A glycine sits at the centre of this site, in an aspartate-rich loop where its lack of a side chain lets an antibody come right up to the backbone. The target is the archaeal molybdopterin synthase subunit MoaD, and the binder is an antibody Fv. The structures are computed, not measured, as is every verdict on whether a change strengthens, weakens or maintains binding.

Target sequence: MEVTVYGPLRAATGGKHVTVDPDDETVRSVLDALVAAFPRAASHLVDDAGDLRPSVRVTVDGERADPDAAVPADAVVAVFPAMRGG

Starting design: VH: EVQLVESGGGLVKPGGSLRLSCAASGFTFSDYYLHWVRQTPEKRLEWVATISSSGGSTYFPDSVKGRFTISRDNAKNSLYLQMNSLRAEDTAVYYCARDSWLSSPLGGRNMFVWGQGTTVTVSS VL: DIVMTQTPLSLSVTPGQPASISCKSSQRLRLSEKANNLNWYLQKPGQSPQLLIYYAEVRVSGVPDRFSGSGSGTDFTLKISRVEAEDVGVYYCMQILQEPPTFGGGTKVEIK

In silico complex, binder last:
């Protein structure tokens, strides 16, 4: 699955477009696979308690999607991180 | 704030049973994998159990498999550990712990939040 | 089970000096994925464990930058560049590659 990443995530992944292999067809599983492939992405996605940062946005085929939303195998996924913080 | 509070520890004889509880607050309980980890009197840490966010999947090491049961009540924000056929080697401080929202790779165990622990002593 | 071996067992440090803790696993903690499946915890006196570093190198948000994790494969290191009084406690590494996840035996850090 191809994922487009934005902002500081691009430095963590080394590029705007990356390929990940999620275990399931959900937004959560795509984010899990992103961090598994690129561990430095984690600090842009979760806070000190391990909670998803509220400013993280995911789109599936151009539409904002909730974490439990389905992600079809042929979907276009984009991830917009929180700014790195304390 | 995210909090986990364990209770139900105590003194029990070998072969006995005990049920531990973990009360959670400050987060959406049903979104997270939860764990039990114990610390022996020698200060060694041992993973004891994991439960999925829905409660549909449970995982145990061979040392407790068949004797311990993990469950959760998402309506009450509560996690439980039922311990049966207790042995002296089960003596420990038992912690509940919460995973990150992200459970990668290989099913998580990034234990970001821990409770204060509850003490179980198994002795004749 | 994957065996995790920590050295040293204890470490006495003058405040402001560096400390280095080693964790070795009996098997590689990285499959074909890029992530190293190793976490570091600190248990301060009288407290429960707290996660400091996950995936060998990622600091938990809010952990001071004097803590750094490094290593790959079977050899991992936690470094504290300048030890402070609040850094006292027992440090544990933990592998999360395979079930059962397993901890190292701990390294006690104390101030001289």
């Amino acid at each position: 699955m191809e994922v487009t990443v934005y902002g500081p995530l691009r430095a963590a992944t080394g590029g705007k477009h990356v390929t990940v292999d999620p275990d399931d067809e959900t937004v959560r599983s795509v984010l899990d696979a992103l961090v598994a492939a690129f561990p430095r992405a984690a600090s842009h996605l979760v806070d000190d308690a391990g909670d998803l940062r509220p400013s993280v946005r995911v789109t599936v085929d151009g539409e904002r999607a909730d974490p439990d939303a389905a992600v079809p195998a042929d979907a276009v996924v984009a991830v917009f991180p929180a700014m790195r913080g304390g | 704030e995210v909090q986990l509070v364990e209770s139900g520890g105590g003194l029990v004889k070998p072969g006995g049973s005990l049920r531990l509880s973990c009360a959670a607050s400050g987060f959406t309980f049903s979104d997270y994998y939860l764990h039990w980890v114990r610390q022996t009197p020698e200060k060694r840490l041992e993973w004891v159990a994991t439960i999925s966010s829905s409660g549909g999947s449970t995982y145990f090491p061979d040392s407790v498999k068949g004797r311990f049961t993990i469950s959760r009540d998402n309506a009450k924000n509560s996690l439980y550990l039922q311990m049966n056929s207790l042995r002296a080697e089960d003596t420990a401080v038992y912690y509940c712990a919460r995973d990150s929202w992200l459970s990668s790779p290989l099913g998580g165990r990034n234990m970001f939040v821990w409770g204060q622990g509850t003490t179980v002593t198994v002795s004749s | 089970d994957i065996v995790m071996t920590q050295t040293p067992l204890s470490l006495s440090v003058t405040p402001g000096q560096p400390a280095s803790i080693s964790c070795k696993s009996s098997q590689r903690l990285r499959l074909s994925e890029k992530a190293n499946n190793l976490n570091w915890y600190l248990q301060k006196p009288g407290q429960s464990p707290q996660l400091l570093i996950y995936y060998a190198e990622v600091r938990v948000s809010g952990v001071p930058d004097r803590f750094s994790g490094s290593g790959s494969g079977t050899d991992f290191t936690l470094k504290i560049s300048r030890v402070e009084a609040e850094d006292v406690g027992v440090y544990y590494c933990m592998q999360i590659l395979q079930e059962p996840p397993t901890f190292g035996g701990g390294t006690k850090v104390e101030i001289k």

Binder residues are marked HC (heavy chain) or LC (light chain) and numbered sequentially along each chain. At the start, CDR-H3 lies against that glycine, target G50, and reaches the helical residues L31 and V35. CDR-L1 meets target A36, while CDR-L2 extends from target P39 to the loop around D48. The starting design is the current lead until a variant displaces it.

## Round 1: CDR-H1 and the LC framework

HC D31->I, HC Y32->R and LC Y54->F come together. HC D31 lies near the like charge of target D68, HC Y32 hydrogen-bonds to target D51, and LC Y54 rests on target A42. The variant is predicted to bind about as well, and the lead stays. HC I31 makes no lasting contact, HC R32 forms a salt bridge with target D51, and LC F54 keeps target A42, while LC Y55 loses target P39. Gains and losses may cancel.

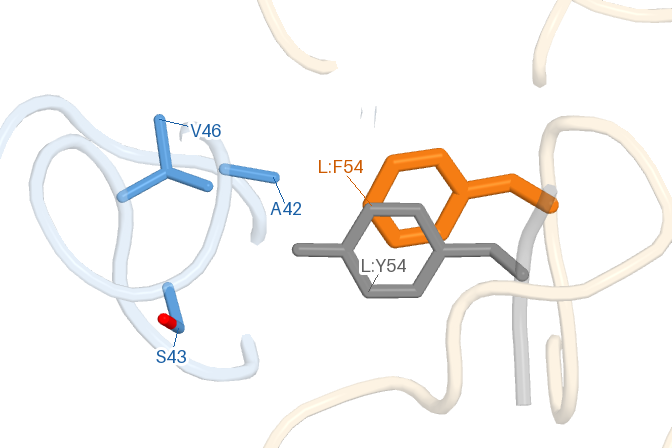
LC Y54->F, with the old side chain in gray, the new one in orange and target A42, S43 and V46 in blue. Each close-up shows one of several predicted models, with close polar atoms joined by dashes; only those that persist from model to model count as bonds in the text.

## Round 2: HC 103

HC S103->N alters a residue that has a backbone hydrogen bond with target D32. Predicted binding is essentially unchanged, and the serine stays. The asparagine only grazes D32, which suggests that this bond is dispensable.

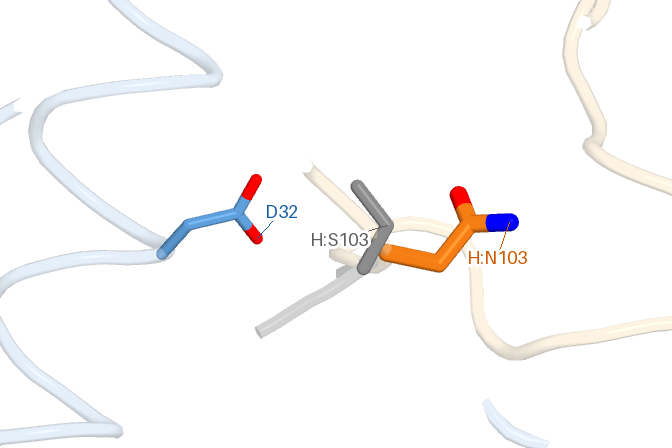
HC S103->N beside target D32.

## Round 3: CDR-H3 and CDR-L1

The changes are HC W101->D, HC S104->H and LC K34->Y. HC W101 nestles among target R28, L31, D51, L52 and P67, with backbone hydrogen bonds to R28 and G50. HC S104 brushes target D32, and LC K34 lies against target A37. The set is predicted to impair binding and is dropped. The variant cannot be placed reliably on the target. Losing the tryptophan is the obvious suspect, although this round does not isolate it.

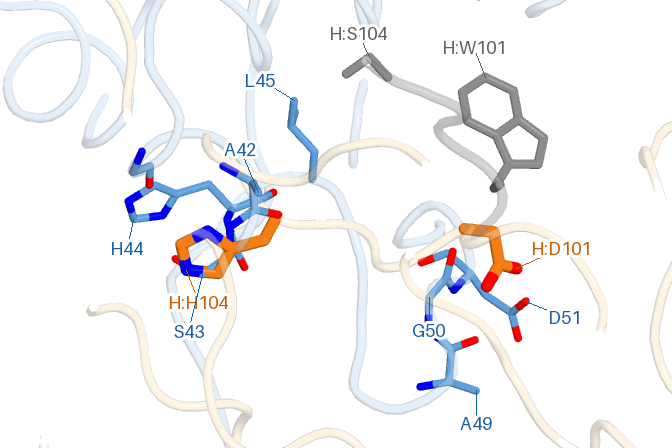
HC W101->D and HC S104->H, superposed on the lead's pose, with target R40, A42 to L45 and A49 to D51.

## Round 4: LC 60

LC V60->H replaces a valine that sits against target D48. This variant is predicted to bind worse, so the valine remains. No dependable binding geometry emerges, but the larger, more polar imidazole plausibly fits poorly where a compact aliphatic group meets the loop.

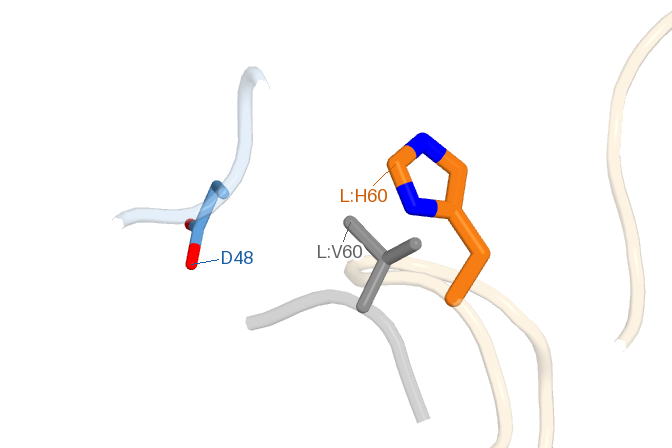
LC V60->H beside target D48.

## Round 5: HC 101

HC W101->E changes only the tryptophan lodged between target R28 and L31 in the helix and G50, D51, L52 and P67 in the loops. It is predicted to destabilize the complex and is not kept. The new contacts are uncertain. Neither glutamate nor the earlier aspartate offers the indole's broad nonpolar face, and both would probably bring negative charge close to target D51.

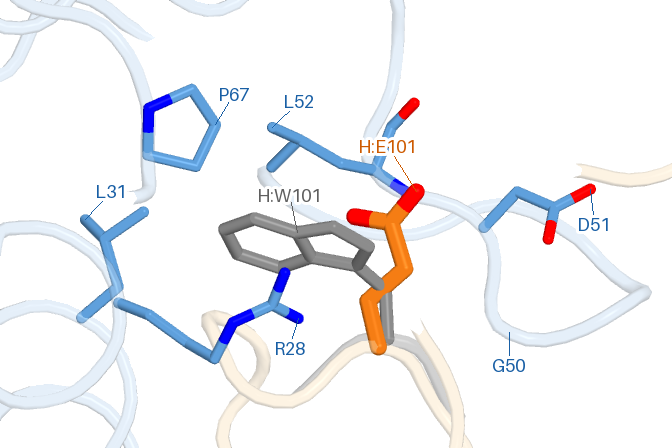
HC W101->E, superposed on the lead's pose, with target R28, L31, G50, D51, L52 and P67.

## Round 6: HC 53

HC S53->P falls in CDR-H2, where the serine has no persistent contact with the target. The change is predicted to improve binding, and this variant becomes the current lead. Proline makes no lasting contact either, so the interface does not explain the gain. Its ring restricts the backbone and may steady the loop in a useful shape.

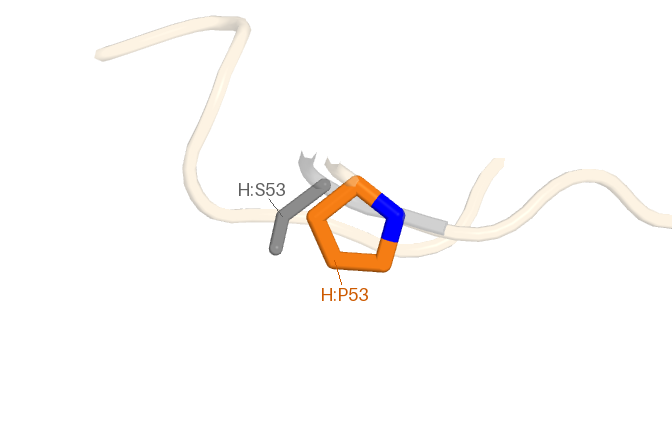
HC S53->P, with no target residue near enough to be drawn.

## Round 7: HC 107

HC G107->S adds a side chain at a CDR-H3 position that does not regularly touch the target. Binding is predicted to stay about level, and the lead is unchanged. The serine hydrogen-bonds to target D32, but HC S103 loses its own bond there, HC S100 leaves target G50, and LC S61 leaves target D47. It looks like an even trade.

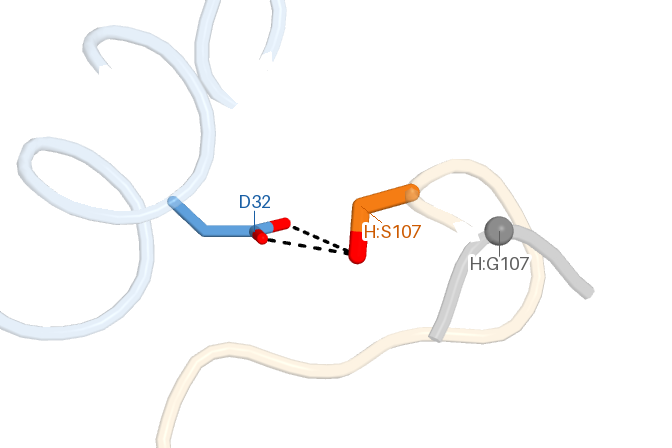
HC G107->S beside target D32.

## Round 8: HC 98

HC R98->A truncates an arginine that forms a salt bridge with target D51 and a hydrogen bond to the backbone of target A49. The variant is predicted to bind far worse and is set aside. Its position on the target is poorly defined. Alanine can supply neither interaction, so the arginine probably anchors CDR-H3 to the acidic loop, matching charge and backbone at once.

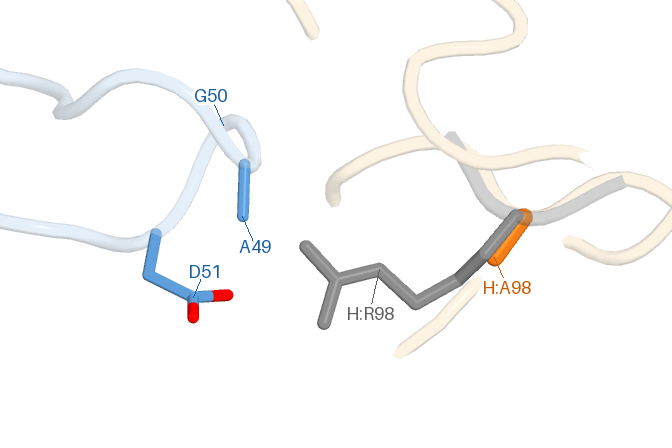
HC R98->A, superposed on the lead's pose, with target A49, G50 and D51.

## Round 9: HC 31

HC D31->A removes a carboxylate that, in the current lead, just reaches target R28. The prediction is for much the same binding, and the aspartate stays. Alanine has no regular partner on the target. Together with the isoleucine of round 1, this suggests that little depends on this side chain.

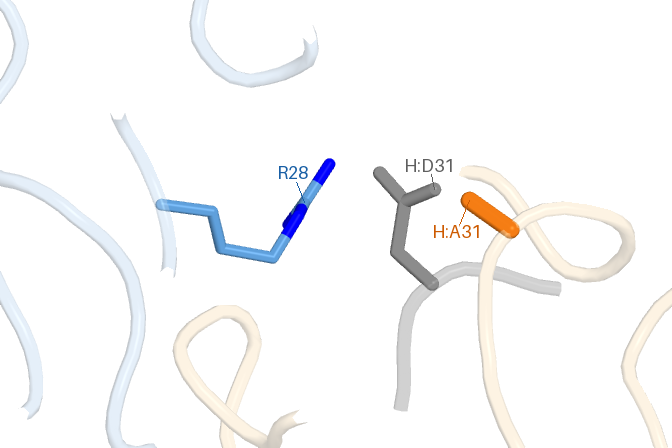
HC D31->A beside target R28.

## Round 10: HC 99, HC 107 and LC 33

HC G107->S returns alongside HC D99->G and LC E33->V. None of the old residues holds a steady contact with the target. Together the changes are predicted to stabilize the complex, and all three pass into the current lead.

HC S107 again hydrogen-bonds to target D32, now joined by HC S104, while HC S103 loses its bond. HC G99 and LC V33 lightly touch target A49 and A37, respectively. The serine alone was neutral, so the gain seems to need at least one of the other changes. Shedding negative charge opposite an aspartate-rich surface is a plausible reason.

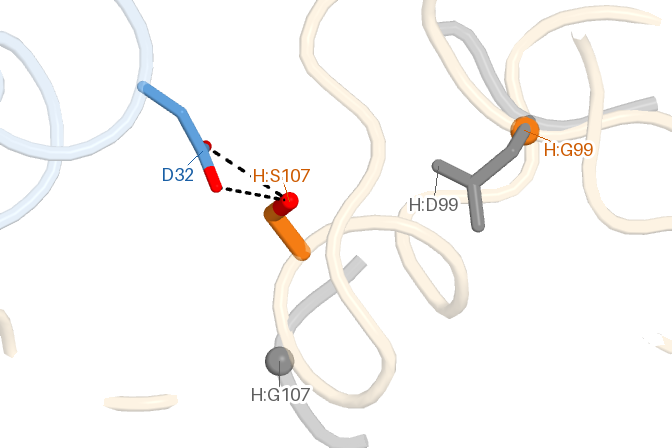
HC G107->S and HC D99->G with target D32.

## Round 11: HC 100

HC S100->R puts a long cation in place of a serine tucked against target G50. It is predicted to impair binding severely, and the lead keeps its serine. The arginine still touches G50 and even forms a salt bridge with target D32, and LC Y55 picks up target A36. However, HC L102 loses target V35, HC V113 loses target A49, and HC S104 loses its bond to target D32. The extra bulk likely disturbs the seating of CDR-H3 by more than a charge pair can repay.

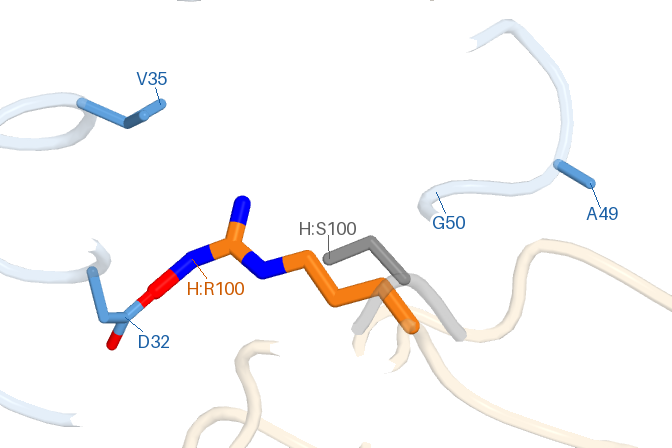
HC S100->R with target D32, V35, A49 and G50.

## Round 12: LC 54

LC Y54->S removes the framework ring that rests on target A42. Much worse binding is predicted, so the tyrosine is retained. Serine makes no lasting contact, and a new one between LC V58 and target R40 does not compensate. Since phenylalanine kept the A42 contact in round 1, the ring appears to matter more than the hydroxyl.

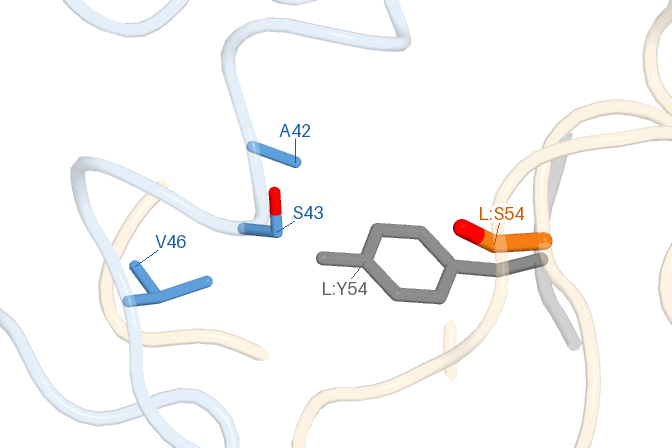
LC Y54->S with target A42, S43 and V46.

## Round 13: Glutamine at LC 61

LC S61->Q lengthens a residue that lies against target D47 and D48 and hydrogen-bonds to target R53. The change is predicted to preserve binding, leaving the lead as it is. Glutamine keeps the same contacts, so there seems to be room for a longer polar group.

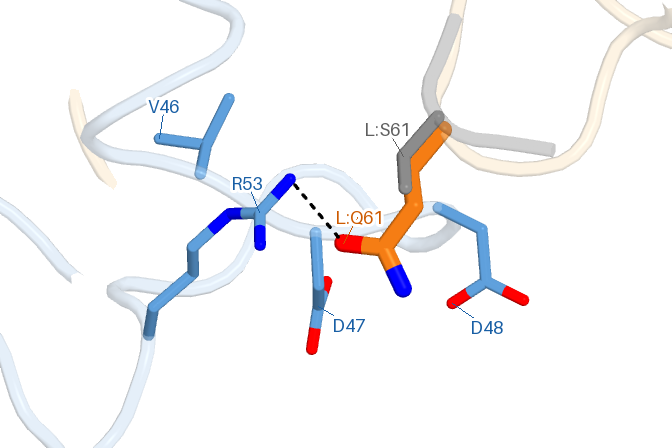
LC S61->Q with target V46, D47, D48 and R53.

## Round 14: Threonine at LC 61

LC S61->T adds a methyl group to the same serine, next to target D47, D48 and R53. This variant is predicted to bind neither better nor worse, and it is not adopted. Threonine reproduces both the packing and the hydrogen bond, and its methyl apparently adds nothing useful.

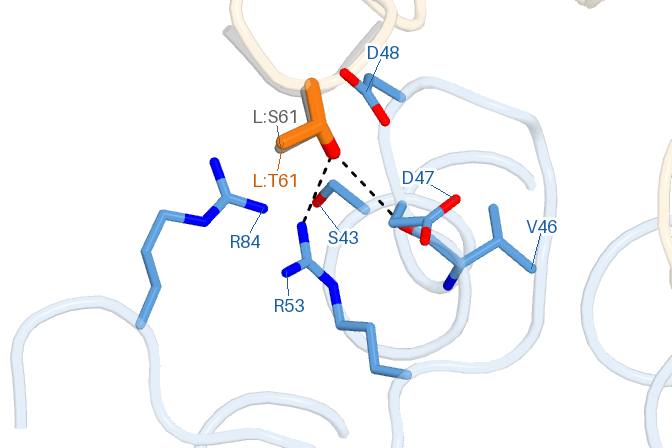
LC S61->T with target S43, V46, D47, D48, R53 and R84.

## Round 15: Alanine at LC 60

LC V60->A trims the valine in contact with target D48. The complex is predicted to be strongly destabilized, and the change is discarded. There is no trustworthy arrangement from which to read new contacts. With both a smaller residue and the larger histidine disfavored, valine probably provides a close fit against the loop or supports the shape of CDR-L2.

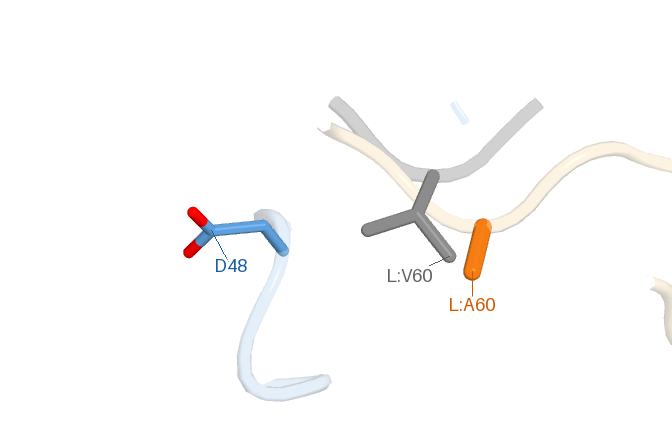
LC V60->A beside target D48.

## Round 16: LC 35, 54 and 55

This round combines LC A35->V, LC Y54->K and LC Y55->M. LC A35 shares a main-chain hydrogen bond with target A36 and touches target P39. LC Y54 covers target A42, and LC Y55 covers target V35 and P39. The combination is predicted to bind far worse and goes no further. How it would dock is unclear. Losing both rings from the helical surface is a likely cause, consistent with round 12, but the three effects cannot be separated.

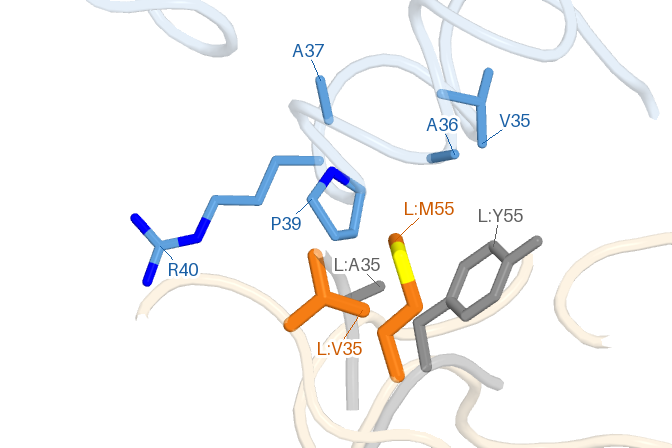
LC A35->V and LC Y55->M, superposed on the lead's pose, with target V35, A36, A37, P39 and R40.

## Round 17: LC 37

LC N37->Y puts an aromatic ring into CDR-L1, replacing an asparagine with no regular target contact. It is predicted to improve binding greatly and joins the current lead.

The tyrosine itself only skims target A36, but its neighbours engage. LC V33 now packs against A36, and LC K34 gains a main-chain hydrogen bond to A36 and a contact with target P39. Meanwhile LC A35 gives up P39, and HC L102 loses a contact with target D32. The ring may act indirectly, bracing CDR-L1 so that its backbone meets the helix more closely.

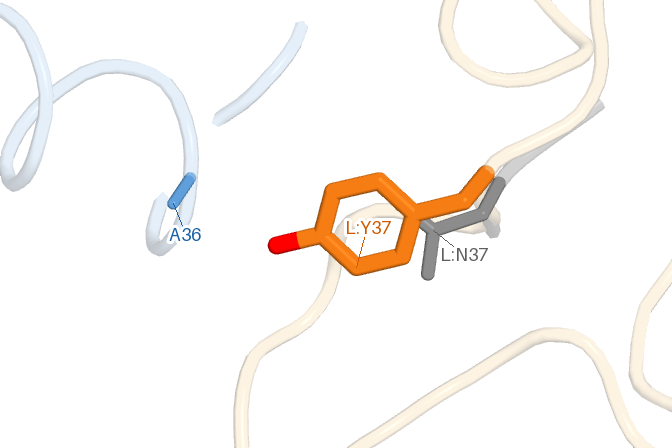
LC N37->Y beside target A36.

## Round 18: HC 103, LC 35 and LC 61

Here the changes are HC S103->T, LC A35->V and LC S61->N. HC S103 grazes target D32, LC A35 touches target A36 and bonds to its backbone, and LC S61 contacts target D47, D48 and R53. The trio is predicted to destabilize the complex markedly, and the lead stands.

HC T103 brushes target R28 and D32, HC L102 regains D32, and LC N61 shifts to bond with the backbone of target S43 and V46. LC V35 touches target A36 and P39 but lacks the main-chain bond, and the contacts that LC V33 and K34 gained in round 17 vanish. A branched valine may push CDR-L1 off the helix, although the shift at LC 61 could also contribute.

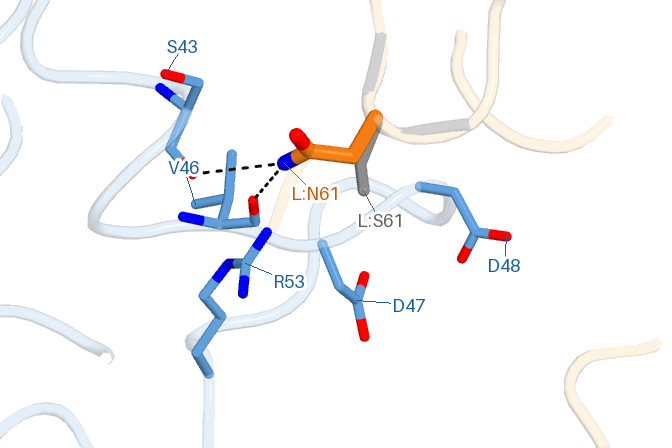
LC S61->N with target S43, V46, D47, D48 and R53.

## The best design

The lead from round 17 is best overall and is predicted to bind far better than the start. It carries HC S53->P, HC D99->G, HC G107->S, LC E33->V and LC N37->Y.

Its sequence: VH: EVQLVESGGGLVKPGGSLRLSCAASGFTFSDYYLHWVRQTPEKRLEWVATISPSGGSTYFPDSVKGRFTISRDNAKNSLYLQMNSLRAEDTAVYYCARGSWLSSPLSGRNMFVWGQGTTVTVSS VL: DIVMTQTPLSLSVTPGQPASISCKSSQRLRLSVKANYLNWYLQKPGQSPQLLIYYAEVRVSGVPDRFSGSGSGTDFTLKISRVEAEDVGVYYCMQILQEPPTFGGGTKVEIK

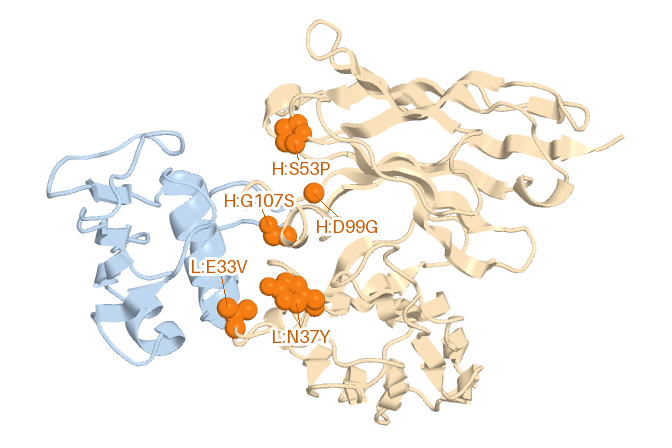
The whole final complex, with the target in pale blue, the binder in pale orange and the side chains that differ from the start as orange spheres.

## What this target wants

At the target's acidic loop, the predictions favor arginine at HC 98 to pair with target D51, a small residue at HC 100 against target G50, and valine at LC 60 against target D48. Tryptophan at HC 101 spans loop and helix, with HC L102 adding nonpolar packing beside it.

Along the helical surface, they favor an aromatic ring at LC 54 and tyrosine at LC 37, with the backbone of LC 34 and 35 bonded to target A36. Serines at HC 104 and 107 suit target D32, though the predicted gain appears only when the acids at HC 99 and LC 33 are also replaced. Proline at HC 53 is favored without direct contact. HC 31 and HC 103 appear tolerant, and LC 61 accepts serine, threonine or glutamine.

The predictions argue against an acid at HC 101, a long side chain at HC 100 even when it makes a salt bridge, trimming HC 98 or LC 54, and resizing LC 60. Valine at LC 35 is also suspect, although it is tested only alongside other changes.